# Fitting a minibinder to a helical patch on a flavodoxin family protein

How do you cover a row of exposed leucines when charged and polar side chains crowd its edges? That is the problem posed by this helical site on a flavodoxin family protein from Succinatimonas hippei. Burying the leucines removes them from water, but any polar group buried alongside them needs a new partner.

Target sequence: MKSLVLVSSKTGNTYKIARYVQKGFGCGCDLKRTTEKYDLSAYDTVLVGFWLDSGHVDNDSLSVLKSLYYKKVGIFGTLGGDPQSEAAAKVMQSAIAALKEGHRGNRLLGTFWVQGKISKQVLNLMYEKFPGLKEDPKHVERIAKAAVHPDAADRLKALLKAQYWQEKALKIKARG

Starting binder, 64 residues: MSESEEELKKRLKKALKRARKAYKKNPEEFNEAWQVFERFVREHNLSPEQFVNALETMLDVLEE

The predicted pose of the binder on its target:
């Protein structure tokens, strides 16, 4: 089994998670950004990490997902909002749909979200609605903790999901 | 085999001792990690070995 974590990341949040996905998957799993040179034909398993670009899967990740043929694929993303929200679910479903488009023989290993730090755009909207929040000691502490990402819970989630995906991938026969 | 099961029981006993130490060190961080672990266990049909592996992974993270 040859595996690659292929990650699109604007601020580095998704790339940091991708390193733990690589570690948890193990077995010499490679890690590359979508901006690097890579050869998908070298891999039977591809783990795709994406970021939200204006509420949607970023274009690099969509292109990757639509270009995969006969791969075992895991998909993960980072977001600042609630990963249990209907909006988060719709975004992840669009990533899955991009993978399944055209019946290209791909097998989905699973998906997960990691909640990252809240974007400055979202923070500015929150401060506009709730001006006192910026000075609230509990909020300030929460933002400071978020700036030290990934935290232990984020790291654990990525490690456990990747370990499970690796075991699942071993049970799936490869197709040429 | 029964020997493999006995080894898993020993690993589990050791992991529970590590868990108590990790909790005392940082209860908030432990509780957050435990919620991730518990949800992972609920969402997947883990073998006994997979369960112990996951628990040890959580403790490795908390001990860093």
């Amino acid at each position: 089994m040859k595996s690659l974590v292929l990650v699109s990341s604007k601020t580095g949040n998704t790339y940091k998670i991708a390193r733990y996905v690589q570690k948890g998957f193990g077995c010499g799993c490679d890690l590359k950004r979508t901006t690097e040179k890579y050869d998908l034909s070298a891999y039977d398993t591809v783990l795709v990490g994406f970021w939200l670009d204006s509420g949607h899967v970023d274009n690099d990740s969509l292109s990757v997902l639509k270009s995969l043929y006969y791969k075992k694929v895991g998909i993960f993303g980072t977001l600042g909002g609630d990963p249990q929200s209907e909006a988060a679910a719709k975004v992840m479903q669009s990533a899955i749909a991009a993978l399944k488009e055209g019946h290209r023989g791909n097998r989905l290993l699973g998906t997960f979200w990691v909640q990252g730090k809240i974007s400055k755009q979202v923070l500015n909207l929150m401060y506009e609605k709730f001006p006192g929040l910026k000075e609230d000691p509990k909020h300030v502490e929460r933002i400071a903790k978020a700036a030290v990402h990934p935290d232990a819970a984020d790291r654990l989630k990525a490690l456990l999901k990747a370990q499970y995906w690796q075991e699942k991938a071993l049970k799936i026969k490869a197709r040429g | 085999m029964s020997e493999s099961e006995e080894e898993l029981k020993k690993r589990l006993k050791k992991a529970l001792k590590r868990a108590r130490k990790a909790y005392k060190k940082n209860p908030e961080e432990f509780n957050e990690a435990w919620q991730v672990f518990e949800r992972f266990v609920r969402e997947h049909n883990l073998s006994p070995e997979q369960f112990v592996n996951a628990l040890e992974t959580m403790l490795d993270v908390l001990e860093e």

The structures and binding outcomes described here are all computed rather than measured.

The site centers on target L156, L159 and L160, and the binder faces it with its second and third helices. Each mutant is compared with the current lead, the best design so far. Mutated residues always belong to the binder, and the partners they touch belong to the target.

## R39E

R39, in helix 2, only grazes target Q84. What does reversing its charge do?

Prediction: The mutation is computed to be favorable, and R39E is carried forward. E39 has no lasting partner, and binder L46 loses contact with target Y164, so the contacts do not explain the gain.

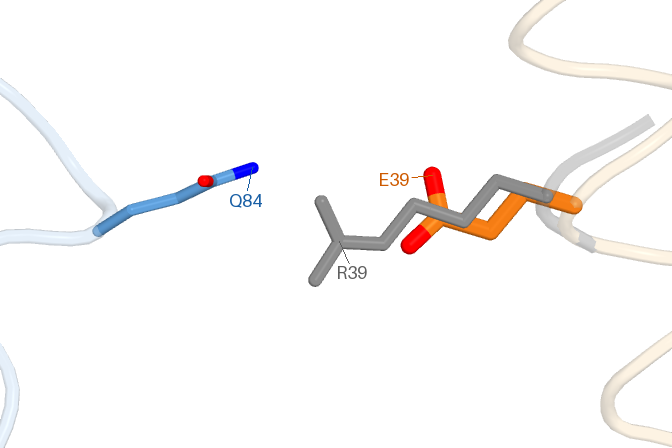
R39E near target Q84, with the old side chain gray, the new one orange and target residues blue. Throughout, dashed lines are the polar contacts of just the one model drawn; the discussion ignores those that don't recur across predictions.

## F40Y, E43A and A54L

F40 rests against target L160 and Y164, E43 forms a salt bridge with K161, and A54 brushes L160. How does replacing all three fare?

Prediction: Predicted binding is far weaker, and no reliable complex emerges. Larger side chains may crowd L160, though the missing salt bridge could also matter.

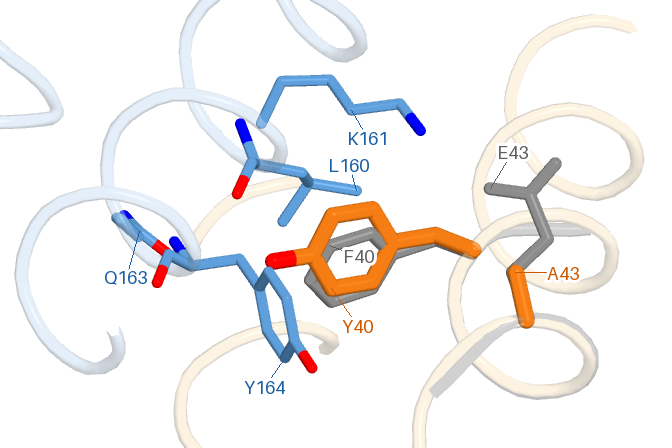
F40Y and E43A, overlaid on the earlier pose, with target L160, K161, Q163 and Y164.

## F40Q, Q50E and A54D

F40 covers target L160 and Y164, while in helix 3, Q50 skims E167 and A54 skims L160. Does a more polar face suit them?

Prediction: The effect is predicted to be strongly negative. Q40 keeps only L160, E50 sits near the like-charged E167, and D54 presses against L160. Binder T57 also loses its hydrogen bond to Q163. Repulsion and a carboxylate against leucine are both plausible costs.

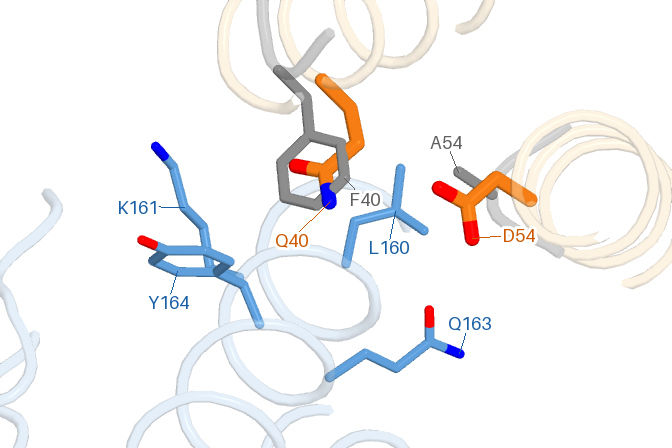
F40Q and A54D with target L160, K161, Q163 and Y164.

## F40H, N53L and T57S

F40 contacts target L160 and Y164, and N53 has no regular partner. T57 touches L159 and L160 and hydrogen-bonds to Q163. What happens when they change together?

Prediction: The trio is predicted to boost binding and joins the current lead. H40 retains L160, L53 lies against Q163, and S57 keeps both L159 and the hydrogen bond. Binder E64 also gains packing and a hydrogen bond with target Y20. Smaller residues at 40 and 57 may let the helices settle, but no single mutation can take the credit.

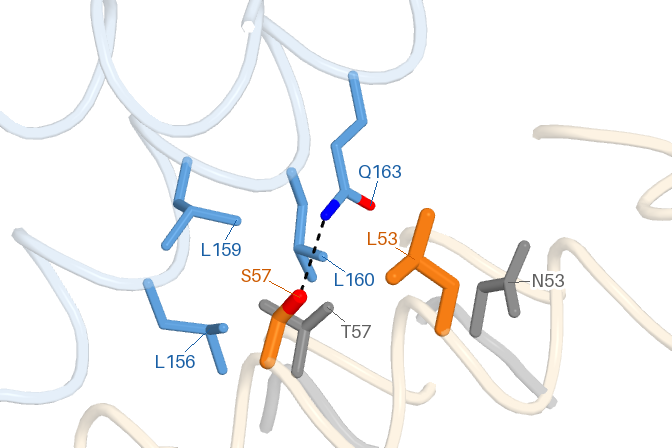
T57S and N53L with target L156, L159, L160 and Q163.

## W34F

W34, in helix 2, makes no consistent contact with the target. Does a smaller aromatic ring matter?

Prediction: The swap is predicted to be tolerated, with essentially no change, and is not adopted. F34 likewise stays out of the interface.

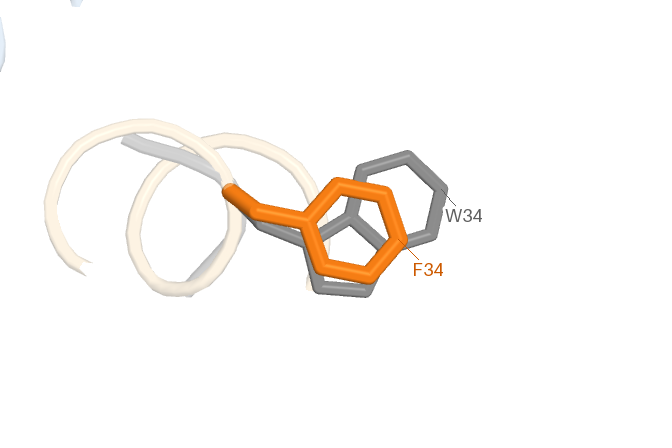
W34F, with no target residue close enough to draw.

## F37W, A54F, S57T and E64K

F37 and A54 lightly touch target L160, and S57 meets L159 and Q163. The terminal E64 hydrogen-bonds to Y20 and pairs with R155. What comes of added bulk and a reversed charge?

Prediction: This mutant is predicted to be severely damaging, with no dependable binding pose. Large rings may overfill the space near L160, and lysine cannot pair with R155. Threonine is a less likely culprit, since earlier leads carry it.

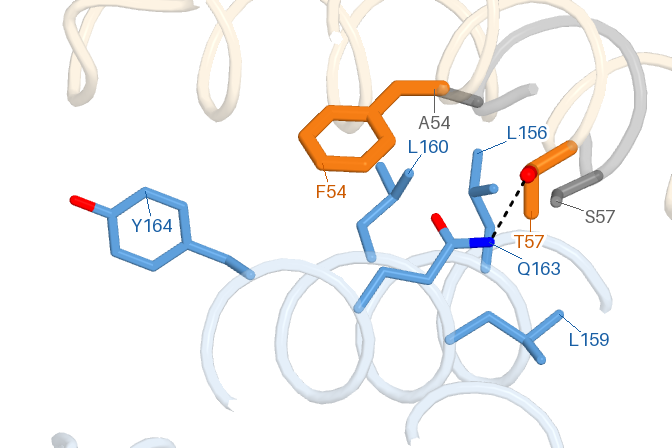
S57T and A54F with target L156, L159, L160, Q163 and Y164.

## N26D, W34F, E49Q and L53K

Of these four residues, only L53 has a steady partner, target Q163. Does the interface respond?

Prediction: Predicted binding is about the same, so the current lead stands. K53 still lies along Q163, suggesting that lysine's hydrocarbon stem can stand in for leucine. The other three remain uninvolved, and binder S57 loses its L159 contact.

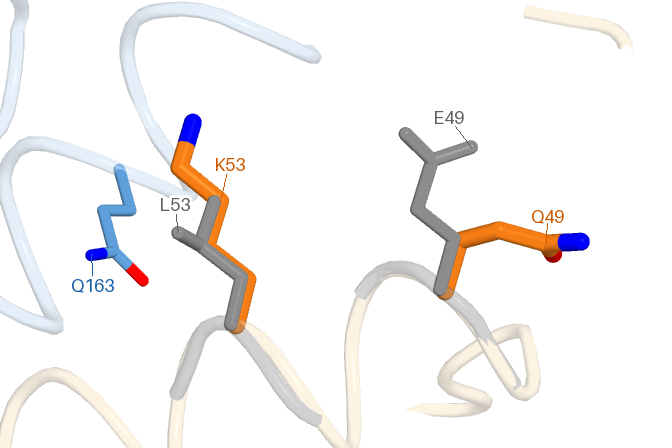
L53K and E49Q with target Q163.

## E29K, Q35K, Q50R and L53K

E29 rests on target A152, Q50 hydrogen-bonds to E167, L53 touches Q163, and Q35 has no stable contact. How is extra positive charge received?

Prediction: The set is computed to be unfavorable. R50 forms a salt bridge with E167 and K53 keeps Q163, but K29 nearly loses A152. An exposed ion pair competes with water and may gain too little to offset the other changes.

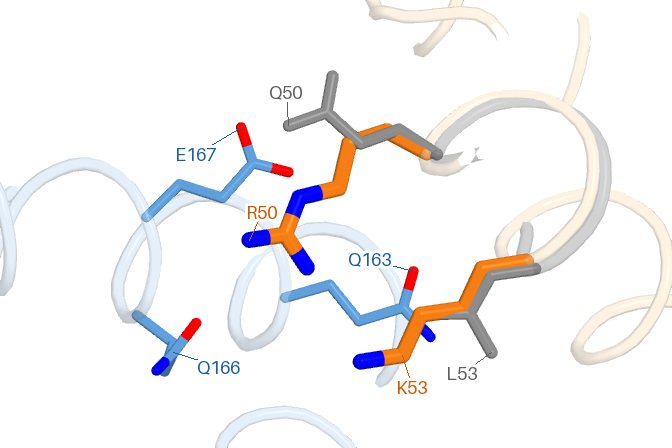
Q50R and L53K with target Q163, Q166 and E167.

## E32K, A33L and E64K

E32 sits near the like-charged target D151, A33 grazes A153 and L156, and E64 engages Y20 and R155. What follows from two charge reversals and a leucine?

Prediction: Together they are predicted to diminish binding. K32 pairs with D151, and L33 contacts A152, A153 and L156. However, K64 gives up its partners and approaches the positive K23, while binder E29 and V61 lose A152 and R155, respectively. The losses apparently outweigh the gains.

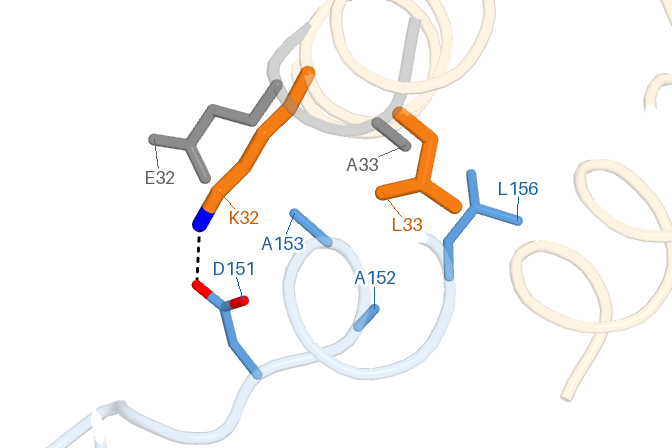
A33L and E32K with target D151, A152, A153 and L156.

## V36T, V61I and E64Y

V36 nestles against target A153, L156 and K157, and V61 against A152, R155 and L156. E64 holds Y20 and R155. How do their replacements compare?

Prediction: Predicted binding is much weaker. I61 adds Y20, but T36 loses A153 and Y64 finds no lasting partner. Likely costs are a hydroxyl at a nonpolar contact and the loss of the terminal glutamate.

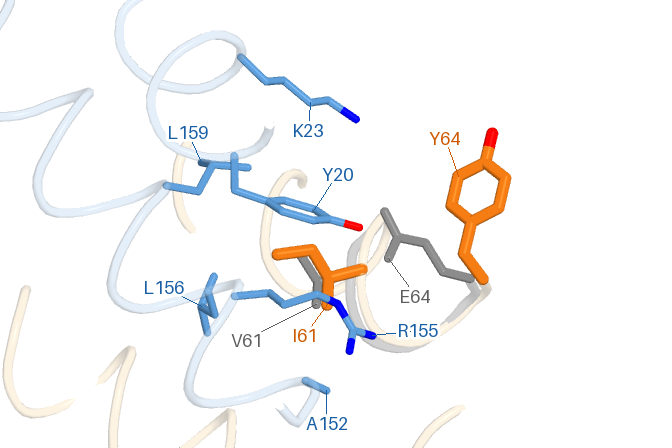
V61I and E64Y with target Y20, K23, A152, R155, L156 and L159.

## E29K

E29 lies against target A152. What does lysine do here on its own?

Prediction: The predicted effect is negative. K29 only skims A152, and its charge may suit the nearby target R155 poorly. This mutation could account for the decline of the earlier mutant that contains it.

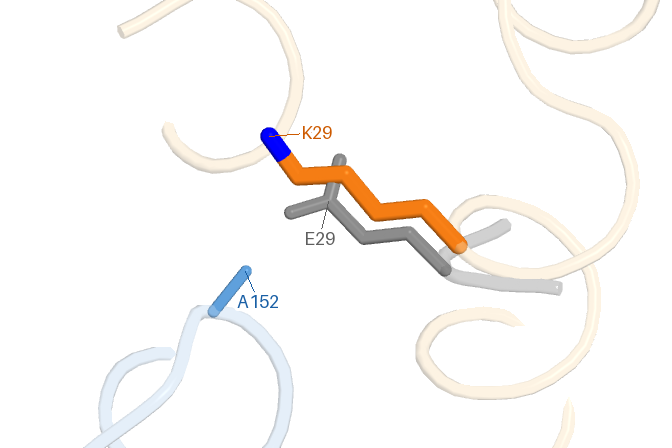
E29K with target A152.

## A33N, S57D and L62I

A33 brushes target A153 and L156, S57 contacts L159 and Q163, and L62 grazes A152. What results from making the first two more polar and reshaping the third?

Prediction: The combination is computed to be highly unfavorable, leaving no trustworthy pose. An amide and a carboxylate beside the target's leucines may shed water without finding adequate partners.

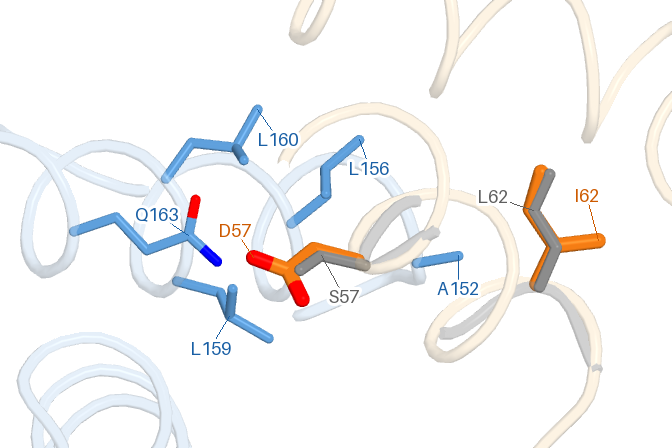
S57D and L62I, overlaid on the earlier pose, with target A152, L156, L159, L160 and Q163.

## E32S, W34F, E39K and S47T

E32 lies close to target D151, while W34, E39 and the loop residue S47 have no regular partners. Do these peripheral changes register?

Prediction: They are predicted to be advantageous, and all four enter the current lead. S32 just touches A153, the others remain free, and binder E43 loses its salt bridge to K161. Relief of repulsion with D151 is a plausible but untested explanation. Position 39 is positive again, which argues against a need for an acid there.

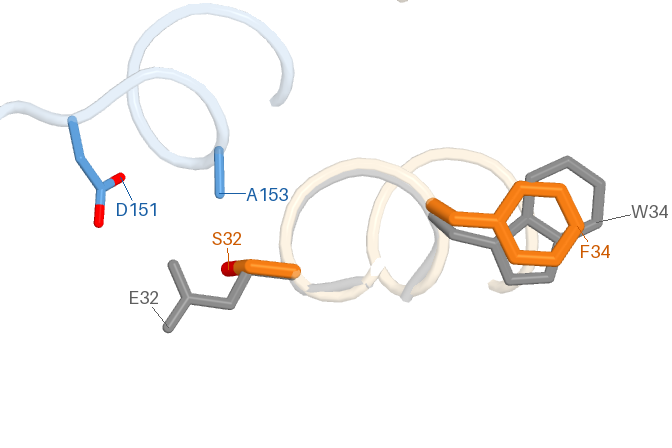
E32S and W34F with target D151 and A153.

## E43K, V61M and E64R

E43 now only grazes target K161. V61 fits among Y20, A152, R155 and L156, and E64 engages Y20 and R155. What do methionine and two basic residues do?

Prediction: They are predicted to diminish binding sharply, and the complex cannot be modelled with confidence. Both new positive charges would sit near basic target residues, and methionine may be too long for valine's niche.

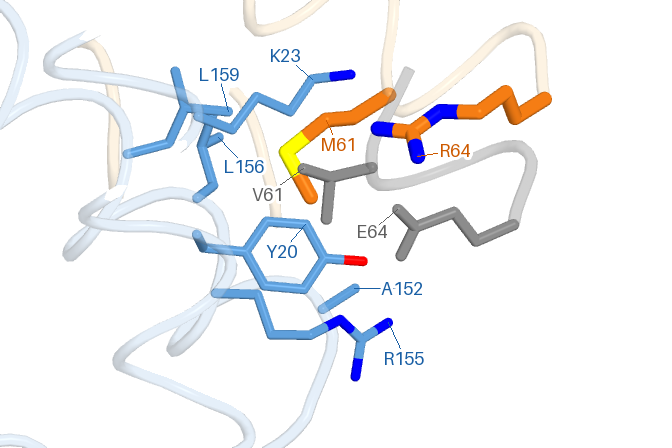
V61M and E64R with target Y20, K23, A152, R155, L156 and L159.

## A33E

A33 makes slight contact with target A153 and L156. How does glutamate fare here?

Prediction: This mutation alone is predicted to be very damaging, and no convincing pose remains. It probably forces a bulky acid against a nonpolar patch flanked by target D151 and D154.

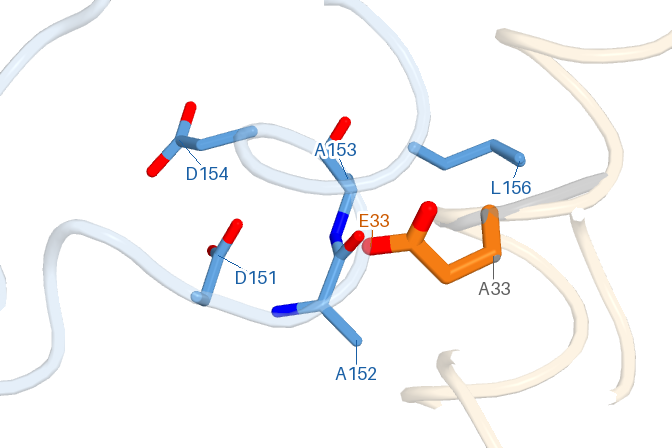
A33E, overlaid on the earlier pose, with target D151, A152, A153, D154 and L156.

## S57E

S57 touches target L159 and hydrogen-bonds to Q163. What changes with a longer, charged side chain?

Prediction: The predicted effect is strongly negative. E57 keeps both contacts, but binder L53 loses Q163, and V61 trades its packing against Y20 and R155 for a backbone hydrogen bond to R155. Glutamate seems to displace helix 3 while placing charge among leucines.

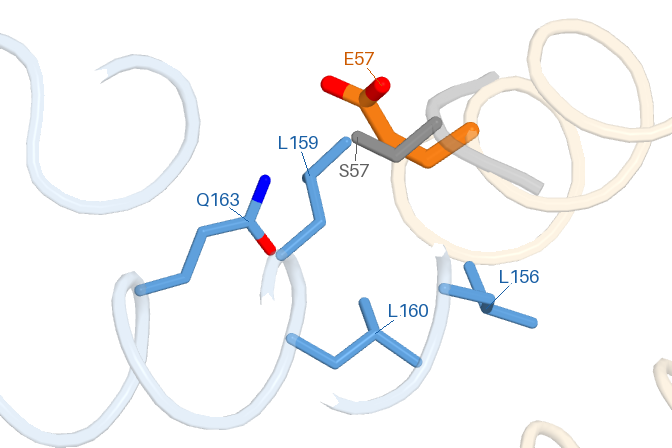
S57E with target L156, L159, L160 and Q163.

## E64T

E64 leans on target Y20, hydrogen-bonds to it and forms a salt bridge with R155. How does a short, neutral residue compare?

Prediction: Predicted binding is weaker. T64 hardly reaches either partner, suggesting that glutamate's length and charge are useful here.

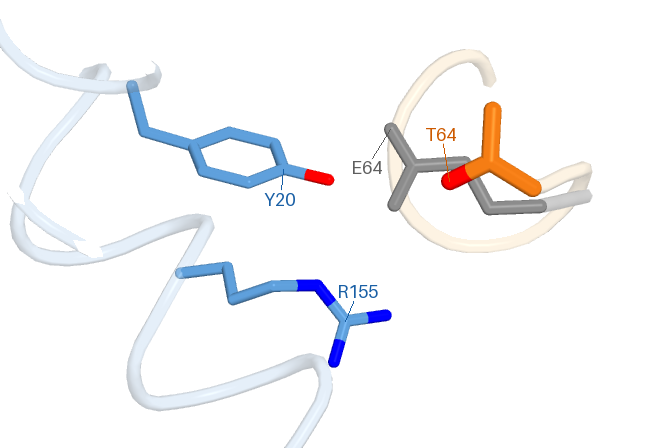
E64T with target Y20 and R155.

## V36Y, E43D, L53Q and E64A

V36 contacts target A153, L156 and K157, E43 skims K161, L53 touches Q163, and E64 holds Y20 and R155. What is the net effect of replacing them?

Prediction: The mutant is computed to be markedly unfavorable. Y36 extends to L160, and binder E29 pairs with R155, but D43, Q53 and A64 all lose most or all contact. Binder H44 loses Y164, and Q50 loses its hydrogen bond to E167. Tyrosine may tilt the binder, compounding the loss of E64.

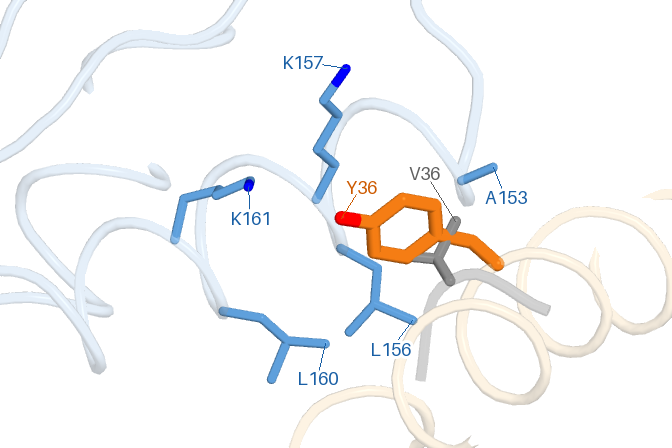
V36Y with target A153, L156, K157, L160 and K161.

## F37W, Q50N and L62P

F37 brushes target L156 and L160, Q50 hydrogen-bonds to E167, and L62 grazes A152. What do a larger ring, a shorter amide and a proline bring?

Prediction: Predicted binding is far weaker, with no credible pose. Tryptophan may crowd the leucines, asparagine may fall short of E167, and proline probably disrupts the end of helix 3.

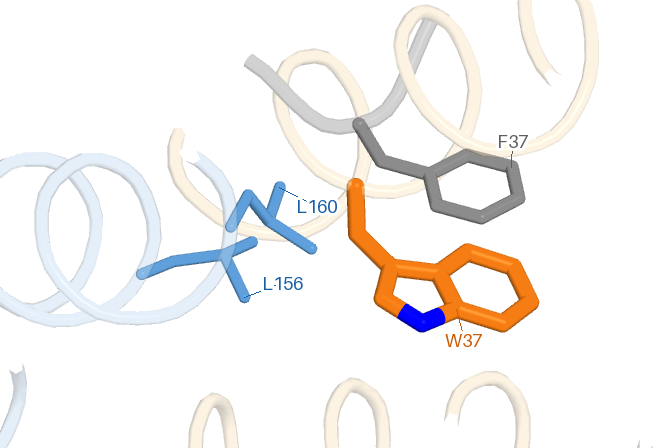
F37W with target L156 and L160.

## The final design

The best design overall carries E32S, W34F, R39K, F40H, S47T, N53L and T57S relative to the start. Its predicted binding is far stronger, and its interface is modelled with confidence.

Final sequence: MSESEEELKKRLKKALKRARKAYKKNPEEFNSAFQVFEKHVREHNLTPEQFVLALESMLDVLEE

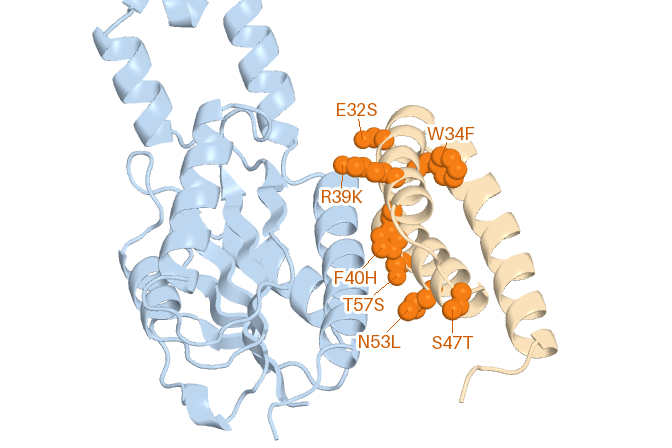
The final complex, with the target pale blue, the binder pale orange and side chains that differ from the start as orange spheres.

## What this target wants

The predictions favor a close fit over the target's leucines. Binder V36, M58 and V61 supply nonpolar cover for L156, and H40 meets L160. Position 57 suits a small, neutral side chain such as serine, which touches L159 and hydrogen-bonds to Q163.

Around that center, the predictions favor glutamate at binder position 64 for target Y20 and R155, and glutamate over lysine at 29, beside A152. Binder Q50 hydrogen-bonds to E167, H44 rests on Y164, and position 53 appears to accept either leucine or lysine along Q163. A neutral residue at 32 may help by avoiding repulsion with D151.

Above all, the predictions argue against glutamate at 33 or 57. They also discourage bulk at 33, 36, 37 and 54, although that evidence comes mostly from combined mutations. An added contact or salt bridge is no guarantee of stronger predicted binding when the existing fit is disturbed.